# Editing a minibinder against the hydrogenase maturation protease HyCI

The binder covered a surface of bacterial hydrogenase 3 maturation endopeptidase HyCI where helices meet loops, with hydrophobic side chains lying among polar and charged ones. All structures and binding outcomes described here were predicted by computation, and none was measured.

Target sequence: MIDFDSLLKGKTVVVGIGNPLREDDYIGCYIAENLKDTVVSFNVEVNPEVFIDDIVNENPDTIIIFDAADFGGRPGEVRLIEEGNIDRFTLSSHTIPISFFIHLLKMKTSADIYIIGIQPESTGYREGLSGIVRKTGVDILKRIKKSIKQ

Starting minibinder, 80 residues: MSKYERVFFAIIAALDDFEDELAGTPMGEEARELVAELKRFARETLARGDVEFKTAEDRERFQRLALRLLALVEEAERRQ

Structure prediction before any mutation:
């Protein structure tokens, strides 16, 4: 179980990666979009490389990246993904590898970087989150908003 | 500037940053060659007016080369 109180240290930026046209692969984007009134967040879709300077220019202490990840968990399961596993677990629609994106961030900021994966139920070519993954997304939003409002 | 121009321009800038990181290391020559090849892919896609690589195969080749470049950076860091 992820403890957002311990992760959300200092100025936090949220990055949502995903594909709006691929069911649960949208989950990262969904989270970023629904946090825009609460925390600095970027819905980067499948092109995180475009946002590197914008992210760095926020001078964050913490960067939290949300993405759908297939780590063999149950649908809707949430896991902090070790950096060495990110390319193996993430879905492959991005222009550059996510590890490439993370390295570019590390070259330009000393922020702590966390990758949070959400196990999809389905990723067919269709808009909309599955019920299970949508519930997970709503729970994540509630927990982050509660943690920040403190 | 169009959205797809921004994507490929950002990729080219990122490739320059990786090449600069490897400058003066034993990996610098291979890095320069990889960056040149990756830039060729990106610029050709942009010149055709495409918003993405023409095929999934081209995207996968681009990603494999980009991961090779990252591996060179990691090797250089280990030799520090």
């Amino acid at each position: 179980m992820i403890d957002f109180d311990s992760l959300l240290k200092g100025k936090t930026v949220v990055v949502g990666i995903g594909n709006p046209l691929r069911e649960d692969d949208y989950i990262g984007c969904y989270i970023a979009e629904n946090l825009k009134d609460t925390v600095v967040s970027f819905n980067v879709e499948v092109n995180p490389e475009v946002f590197i300077d914008d992210i760095v220019n926020e001078n964050p202490d913490t960067i939290i990246i949300f993405d759908a990840a297939d780590f063999g968990g149950r649908p809707g399961e949430v896991r902090l993904i070790e950096e060495g596993n990110i390319d193996r677990f993430t879905l492959s629609s991005h222009t550059i590898p996510i590890s490439f994106f993370i390295h570019l961030l590390k070259m330009k900021t000393s922020a702590d970087i966390y990758i949070i994966g959400i196990q999809p139920e389905s990723t067919g070519y269709r808009e909309g989150l599955s019920g299970i993954v949508r519930k997970t997304g709503v729970d994540i939003l509630k927990r982050i908003k509660k943690s920040i409002k403190q | 500037m169009s959205k797809y121009e921004r994507v490929f321009f950002a990729i080219i800038a990122a490739l320059d940053d990786f090449e600069d990181e490897l400058a003066g290391t034993p990996m610098g020559e291979e890095a320069r060659e990889l960056v040149a090849e990756l830039k060729r892919f990106a610029r050709e896609t942009l010149a055709r007016g495409d918003v993405e690589f023409k095929t999934a195969e081209d995207r996968e080749r681009f990603q494999r080369l980009a991961l090779r470049l990252l591996a060179l950076v990691e090797e250089a860091e280990r030799r520090q």

At the start, binder helix 1 ran from target Asn47, Glu49 and Val50 to the target helix bearing Phe100, His103, Leu104, Met107 and Lys108. Binder helix 3 lay along the target from His94 through Pro97 to His103. This design was the first lead.

## 1. Arg6Met and Ile11Lys

Arg6Met and Ile11Lys, both in helix 1, lowered predicted affinity. Methionine only grazed target Val50, as arginine had. Lys11 formed a salt bridge with target Glu49 but gave up isoleucine's packing against Thr95 and Ile96, while binder Phe53 picked up Thr95. The new charge pair may not have repaid the cost of drawing lysine away from water.

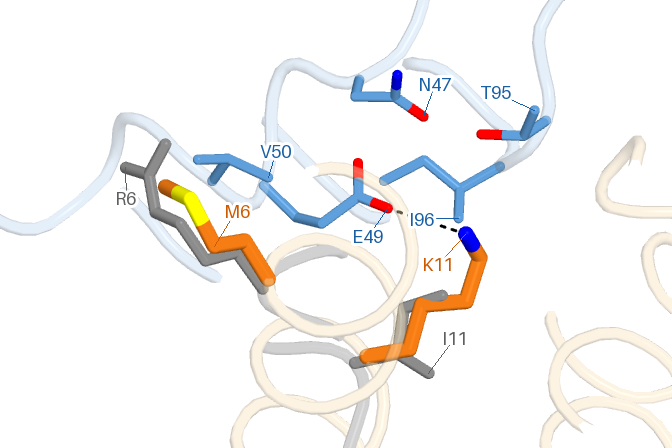
Ile11Lys and Arg6Met near target Glu49, Val50 and Thr95, with old side chains gray, new ones orange and target residues blue. Here and below, any dashes link polar atoms that lie close in one sampled model; the description keeps to bonds found in a majority of the models.

## 2. Arg59Gln and Val73Ala

With Arg59Gln and Val73Ala in helix 3, computed binding went up, and this variant became the current lead. Arg59 had only brushed target Ser92 and His94, whereas glutamine hydrogen-bonded to the His94 backbone. Ala73 kept little of valine's contact with target His103, and binder Ile11 lost target Ile96. The hydrogen bond plausibly outweighed the lost packing, although neither edit was tested alone.

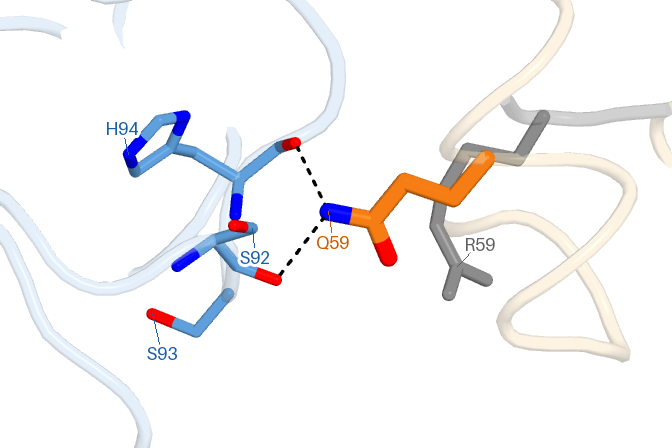
Arg59Gln beside target Ser92, Ser93 and His94.

## 3. Val7Ala and Leu15Phe

The helix 1 edits Val7Ala and Leu15Phe made predicted affinity fall sharply. Val7 had rested against target Asn47 and Val50, and the shorter alanine reached only Asn47. Phe15 packed against target Phe100, which leucine had hardly reached, and binder Ile11 regained target Ile96. Uncovering Val50 may have been costly, or the added ring may have strained the binder's own packing.

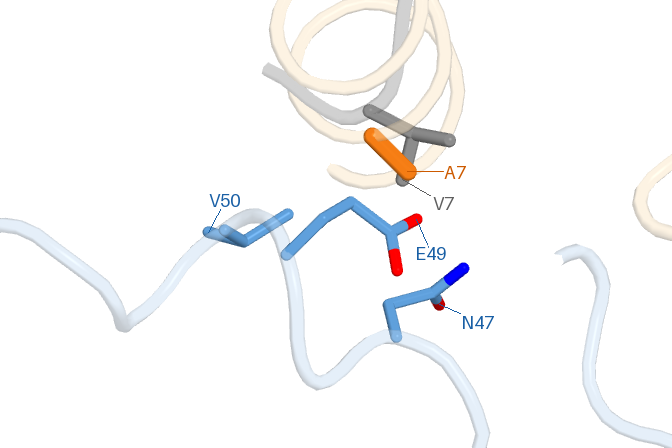
Val7Ala beside target Asn47, Glu49 and Val50.

## 4. Arg6Trp and Phe62Met

The variant carrying Arg6Trp and Phe62Met was expected to be a much weaker binder. Before and after, position 6 only skimmed target Val50, and position 62 in helix 3 only skimmed target Thr95 and Ile96. The losses lay elsewhere: binder Val7 left target Val50, and binder Leu70 left target Phe100. This suggests that the edits disturbed how both helices sat.

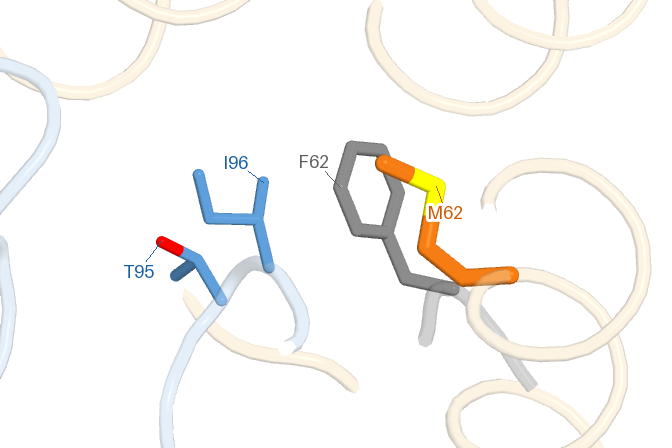
Phe62Met beside target Thr95 and Ile96.

## 5. Gln63Met and Leu67Met

Predicted affinity decreased with Gln63Met and Leu67Met in helix 3. Both positions stayed against target Pro97, with Met63 also reaching target Ile96 and Met67 reaching target Asp87. Methionine could not keep glutamine's hydrogen bond to the target His94 backbone. Placing nonpolar side chains beside a polar backbone and a carboxylate may have cost more than the extra packing returned.

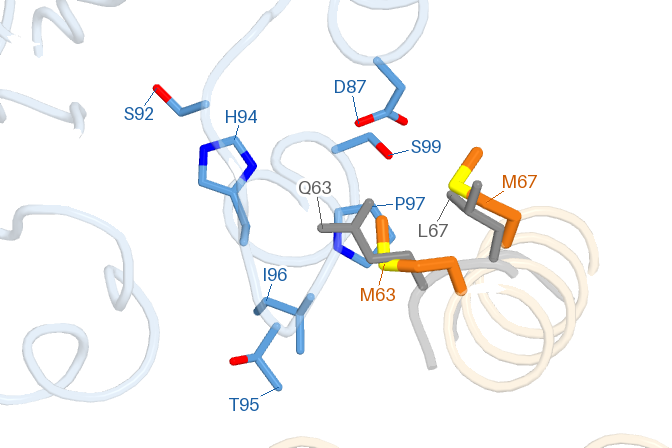
Gln63Met and Leu67Met near target Asp87, His94, Ile96 and Pro97.

## 6. Ile12Leu and Lys54Leu

Ile12Leu and Lys54Leu left computed binding about the same, and neither was kept. Position 12 in helix 1 and position 54 in a loop had no lasting contact with the target in either form, which probably explains why even removing a charge mattered little.

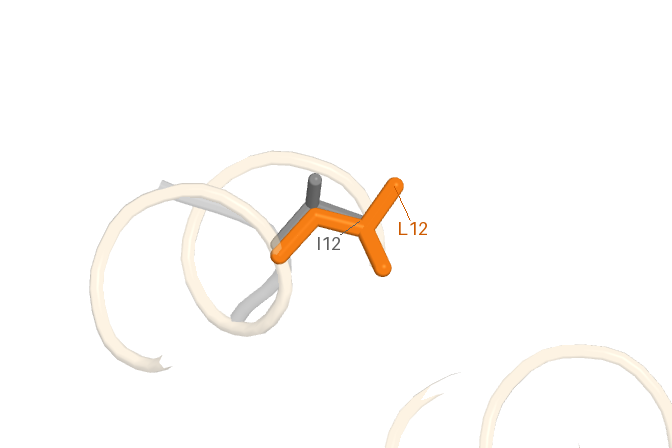
Ile12Leu, with no target residue close enough to be drawn.

## 7. Arg6Glu and Val51Leu

After Arg6Glu and Val51Leu, predicted affinity was essentially unchanged, so the current lead stayed. Glu6 settled against target Val50 more fully than arginine had. In the binder loop, Leu51 lost valine's backbone hydrogen bond to target Asn47 and made only glancing contact with Asn47 and Thr95. The gain and loss may have cancelled, or both may have been minor.

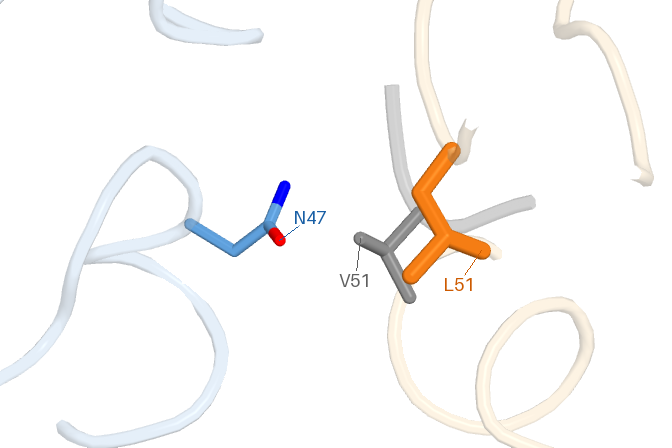
Val51Leu beside target Asn47.

## 8. Ala66Ile and Leu67Phe

Ala66Ile and Leu67Phe gave a variant that was inferior by the score. Ile66 met the same target residues as alanine, Pro97 and Phe100, while Phe67 kept Pro97 and added target Asp87. Meanwhile binder Phe18, Gln63 and Leu69 lost their packing against target Leu104, Pro97 and Phe100, respectively. Extra bulk on helix 3 probably wedged apart surfaces that already fitted closely.

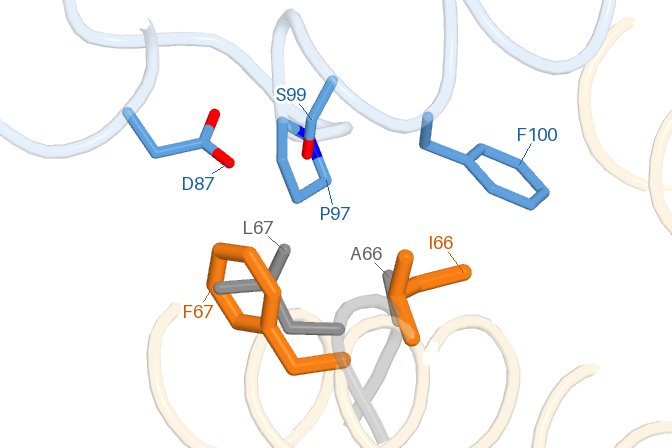
Leu67Phe and Ala66Ile near target Asp87, Pro97 and Phe100.

## 9. Ile11Thr and Val51Ile

Computed binding held level with Ile11Thr and Val51Ile, which were not carried forward. Ile11 had packed against target Glu49 and Thr95, while the smaller, more polar threonine only brushed Glu49. The backbone hydrogen bond from binder position 51 switched from target Asn47 to Thr95. Extensive packing at position 11 therefore seemed dispensable, at least in this pairing.

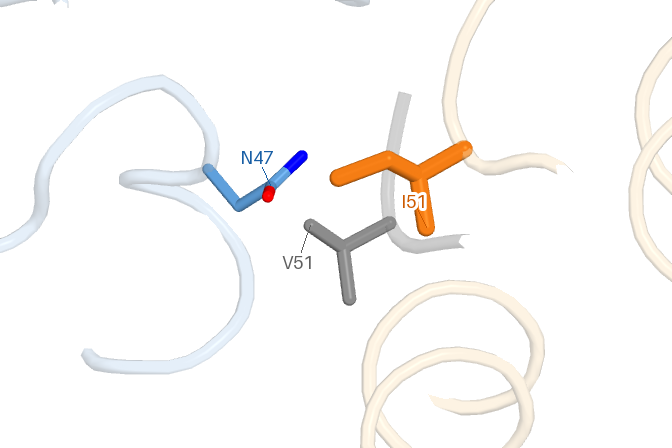
Val51Ile beside target Asn47.

## 10. Val51Gln and Ala66Tyr

When Val51Gln was combined with Ala66Tyr, predicted affinity fell. Gln51 lost the backbone hydrogen bond to target Asn47 and found no stable replacement. Tyr66 added target Ile96 to Pro97 and Phe100, but binder Val7 came off target Val50 and binder Leu70 came off Phe100. As in variant 8, a larger residue 66 came with losses elsewhere, which points to crowding.

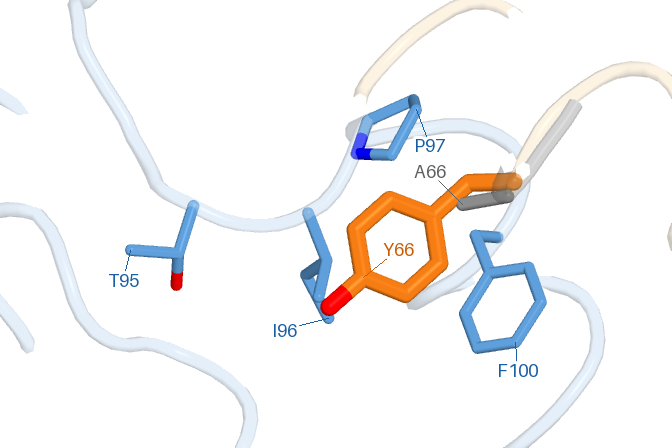
Ala66Tyr near target Ile96, Pro97 and Phe100.

## 11. Arg6Trp and Asp17Asn

Arg6Trp with Asp17Asn sent computed binding down steeply. The complex could not be modelled reliably, so the new contacts are unknown. In the current lead, Arg6 grazed target Val50 and Asp17 in helix 1 formed a salt bridge with target Lys108, which neutral asparagine cannot do. Trp6 had also featured in the large drop of variant 4, so either edit could have been responsible.

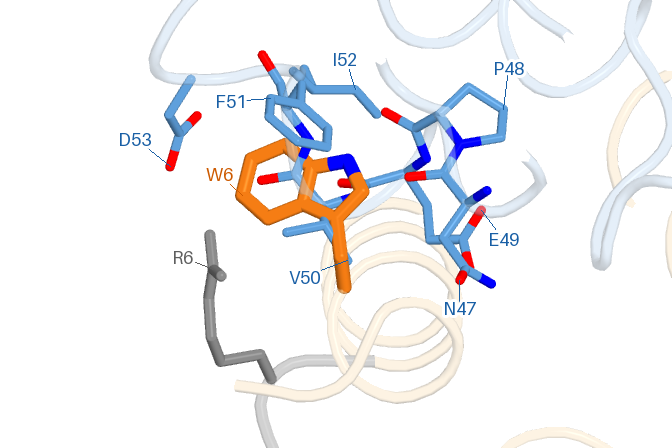
Arg6Trp laid onto the earlier design's pose, near target Asn47, Glu49 and Val50.

## 12. Asp17Lys and Glu52Pro

Asp17Lys and Glu52Pro produced a large decrease in predicted affinity. No trustworthy placement of the binder emerged. In the earlier arrangement, Lys17 would face target Lys108, turning attraction into likely repulsion. Glu52 had only lightly touched target Asn19, but proline restricts the backbone and could have reshaped the binder loop.

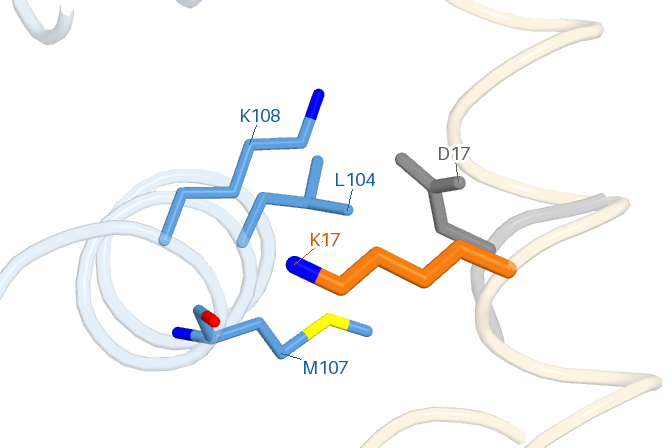
Asp17Lys laid onto the earlier design's pose, near target Leu104, Met107 and Lys108.

## 13. Ile11Val and Phe18Val

Predicted affinity rose with Ile11Val and Phe18Val, and both helix 1 edits entered the current lead. Val11 kept target Glu49 but released Thr95, and Val18 kept target Phe100 but released His103 and Leu104. Elsewhere, binder Glu52 gained a hydrogen bond to target Asn19, and binder Gln59 packed against target Ser93. The edited residues' own contacts do not explain the gain; smaller side chains perhaps let the binder seat better.

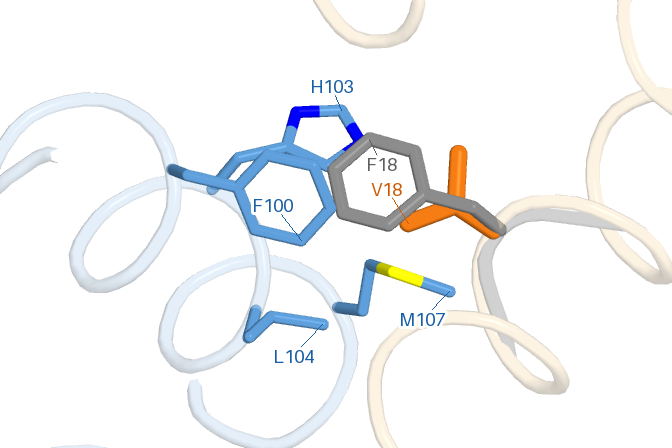
Phe18Val near target Phe100, His103 and Leu104.

## 14. Glu52Leu and Gln63Asn

The variant with Glu52Leu and Gln63Asn was expected to be a stronger binder and became the current lead. Leu52 traded the hydrogen bond to target Asn19 for packing against Val46 and His94. The shorter Asn63 stayed on target Pro97 but lost glutamine's hydrogen bonding to His94.

Nearby, binder Gln59 gained a hydrogen bond to the target Thr95 backbone and left Ser93, binder Phe62 closed onto target Ile96, and binder Phe53 left Thr95. Burying more nonpolar surface may explain the gain, though the edits were not separated.

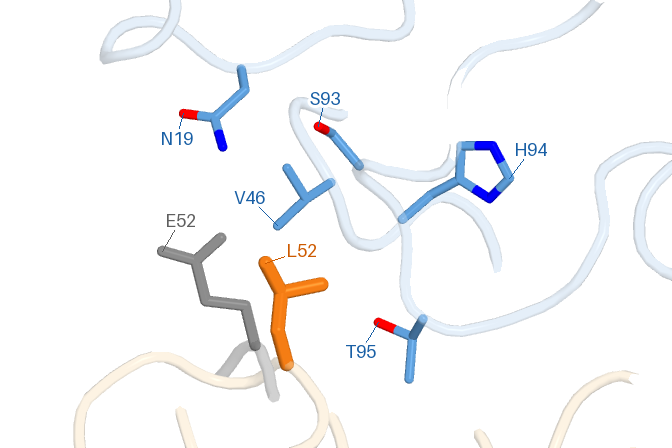
Glu52Leu near target Asn19, Val46 and His94.

## 15. Leu15Trp and Phe62Gln

Leu15Trp and Phe62Gln yielded a variant far inferior by the score. Its modelled position was too uncertain for contacts to be read. Polar glutamine replaced the ring that had rested on target Ile96, while bulky tryptophan replaced a leucine that scarcely reached target Phe100. Lost hydrophobic packing and crowding are both plausible causes.

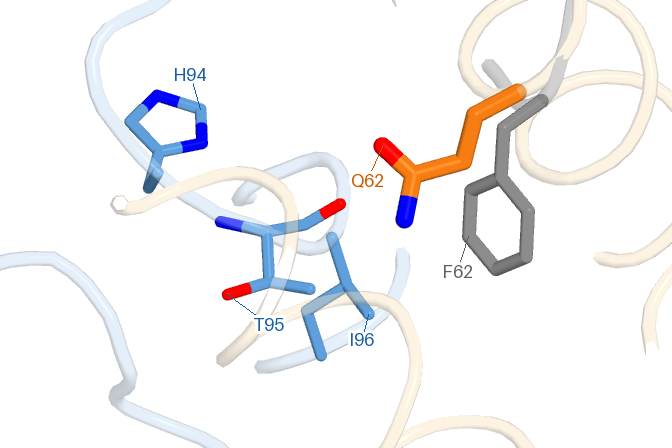
Phe62Gln laid onto the earlier design's pose, near target His94, Thr95 and Ile96.

## 16. Glu21Gln and Leu52Glu

With Glu21Gln and the reversal Leu52Glu, computed binding went down. Gln21 in helix 1 preserved glutamate's hydrogen bond to target His103 and its packing against Met107. Glu52 lost leucine's hold on target Val46 and His94 without finding another partner. Binder Val51 lost its backbone hydrogen bond to target Asn47 and binder Ala66 left target Phe100, although binder Val7 gained target Thr95. Position 52 is the likelier cause, but removing the charge at 21 may have contributed.

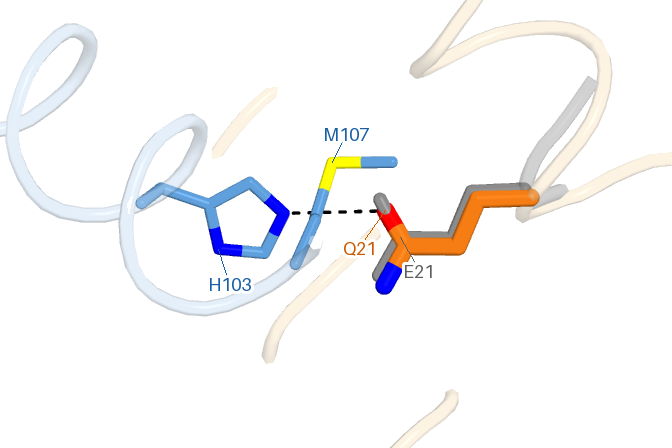
Glu21Gln beside target His103 and Met107.

## What the predictions favor

The best design overall was variant 14, carrying Ile11Val, Phe18Val, Glu52Leu, Arg59Gln, Gln63Asn and Val73Ala. Its predicted affinity was far above that of the start, and its interface was modelled with confidence.

Final sequence: MSKYERVFFAVIAALDDVEDELAGTPMGEEARELVAELKRFARETLARGDVLFKTAEDQERFNRLALRLLALAEEAERRQ

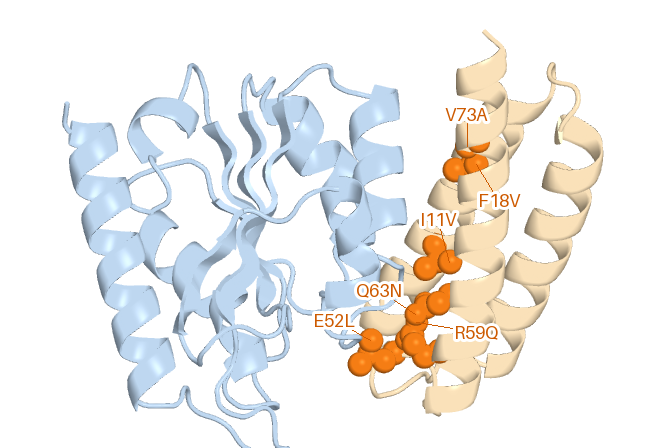
The whole final complex, with the target pale blue, the binder pale orange and side chains that differ from the start as orange spheres.

Because edits came in pairs, preferences at single positions remain inferences. On binder helix 1, the predictions favor compact nonpolar side chains: Val7, Ala10 and Val11 over target Asn47, Glu49 and Val50, then Ala14 and Val18 against target Leu104 and Phe100. Polar contacts flank these, with binder Lys3 and Asp17 forming salt bridges to target Glu45 and Lys108, and binder Glu21 hydrogen-bonding to target His103.

In the binder loop, they favor leucine at 52 against target Val46 and His94. On helix 3, they favor glutamine at 59 to bond with the target's loop backbone, phenylalanine at 62 on target Ile96, and a short amide at 63. Binder Ala66, Leu67, Leu69 and Leu70 complete the nonpolar cover around target Pro97 and Phe100.

The predictions argue against tryptophan at binder position 6, alanine at 7, lysine at 11, aromatic rings at 15, removing the acid at 17, replacing Phe62, enlarging Ala66, and methionine or phenylalanine at 67. On this surface, extra contacts from a larger side chain often accompanied lower predicted affinity, so an edit is best judged by the fit of the whole interface.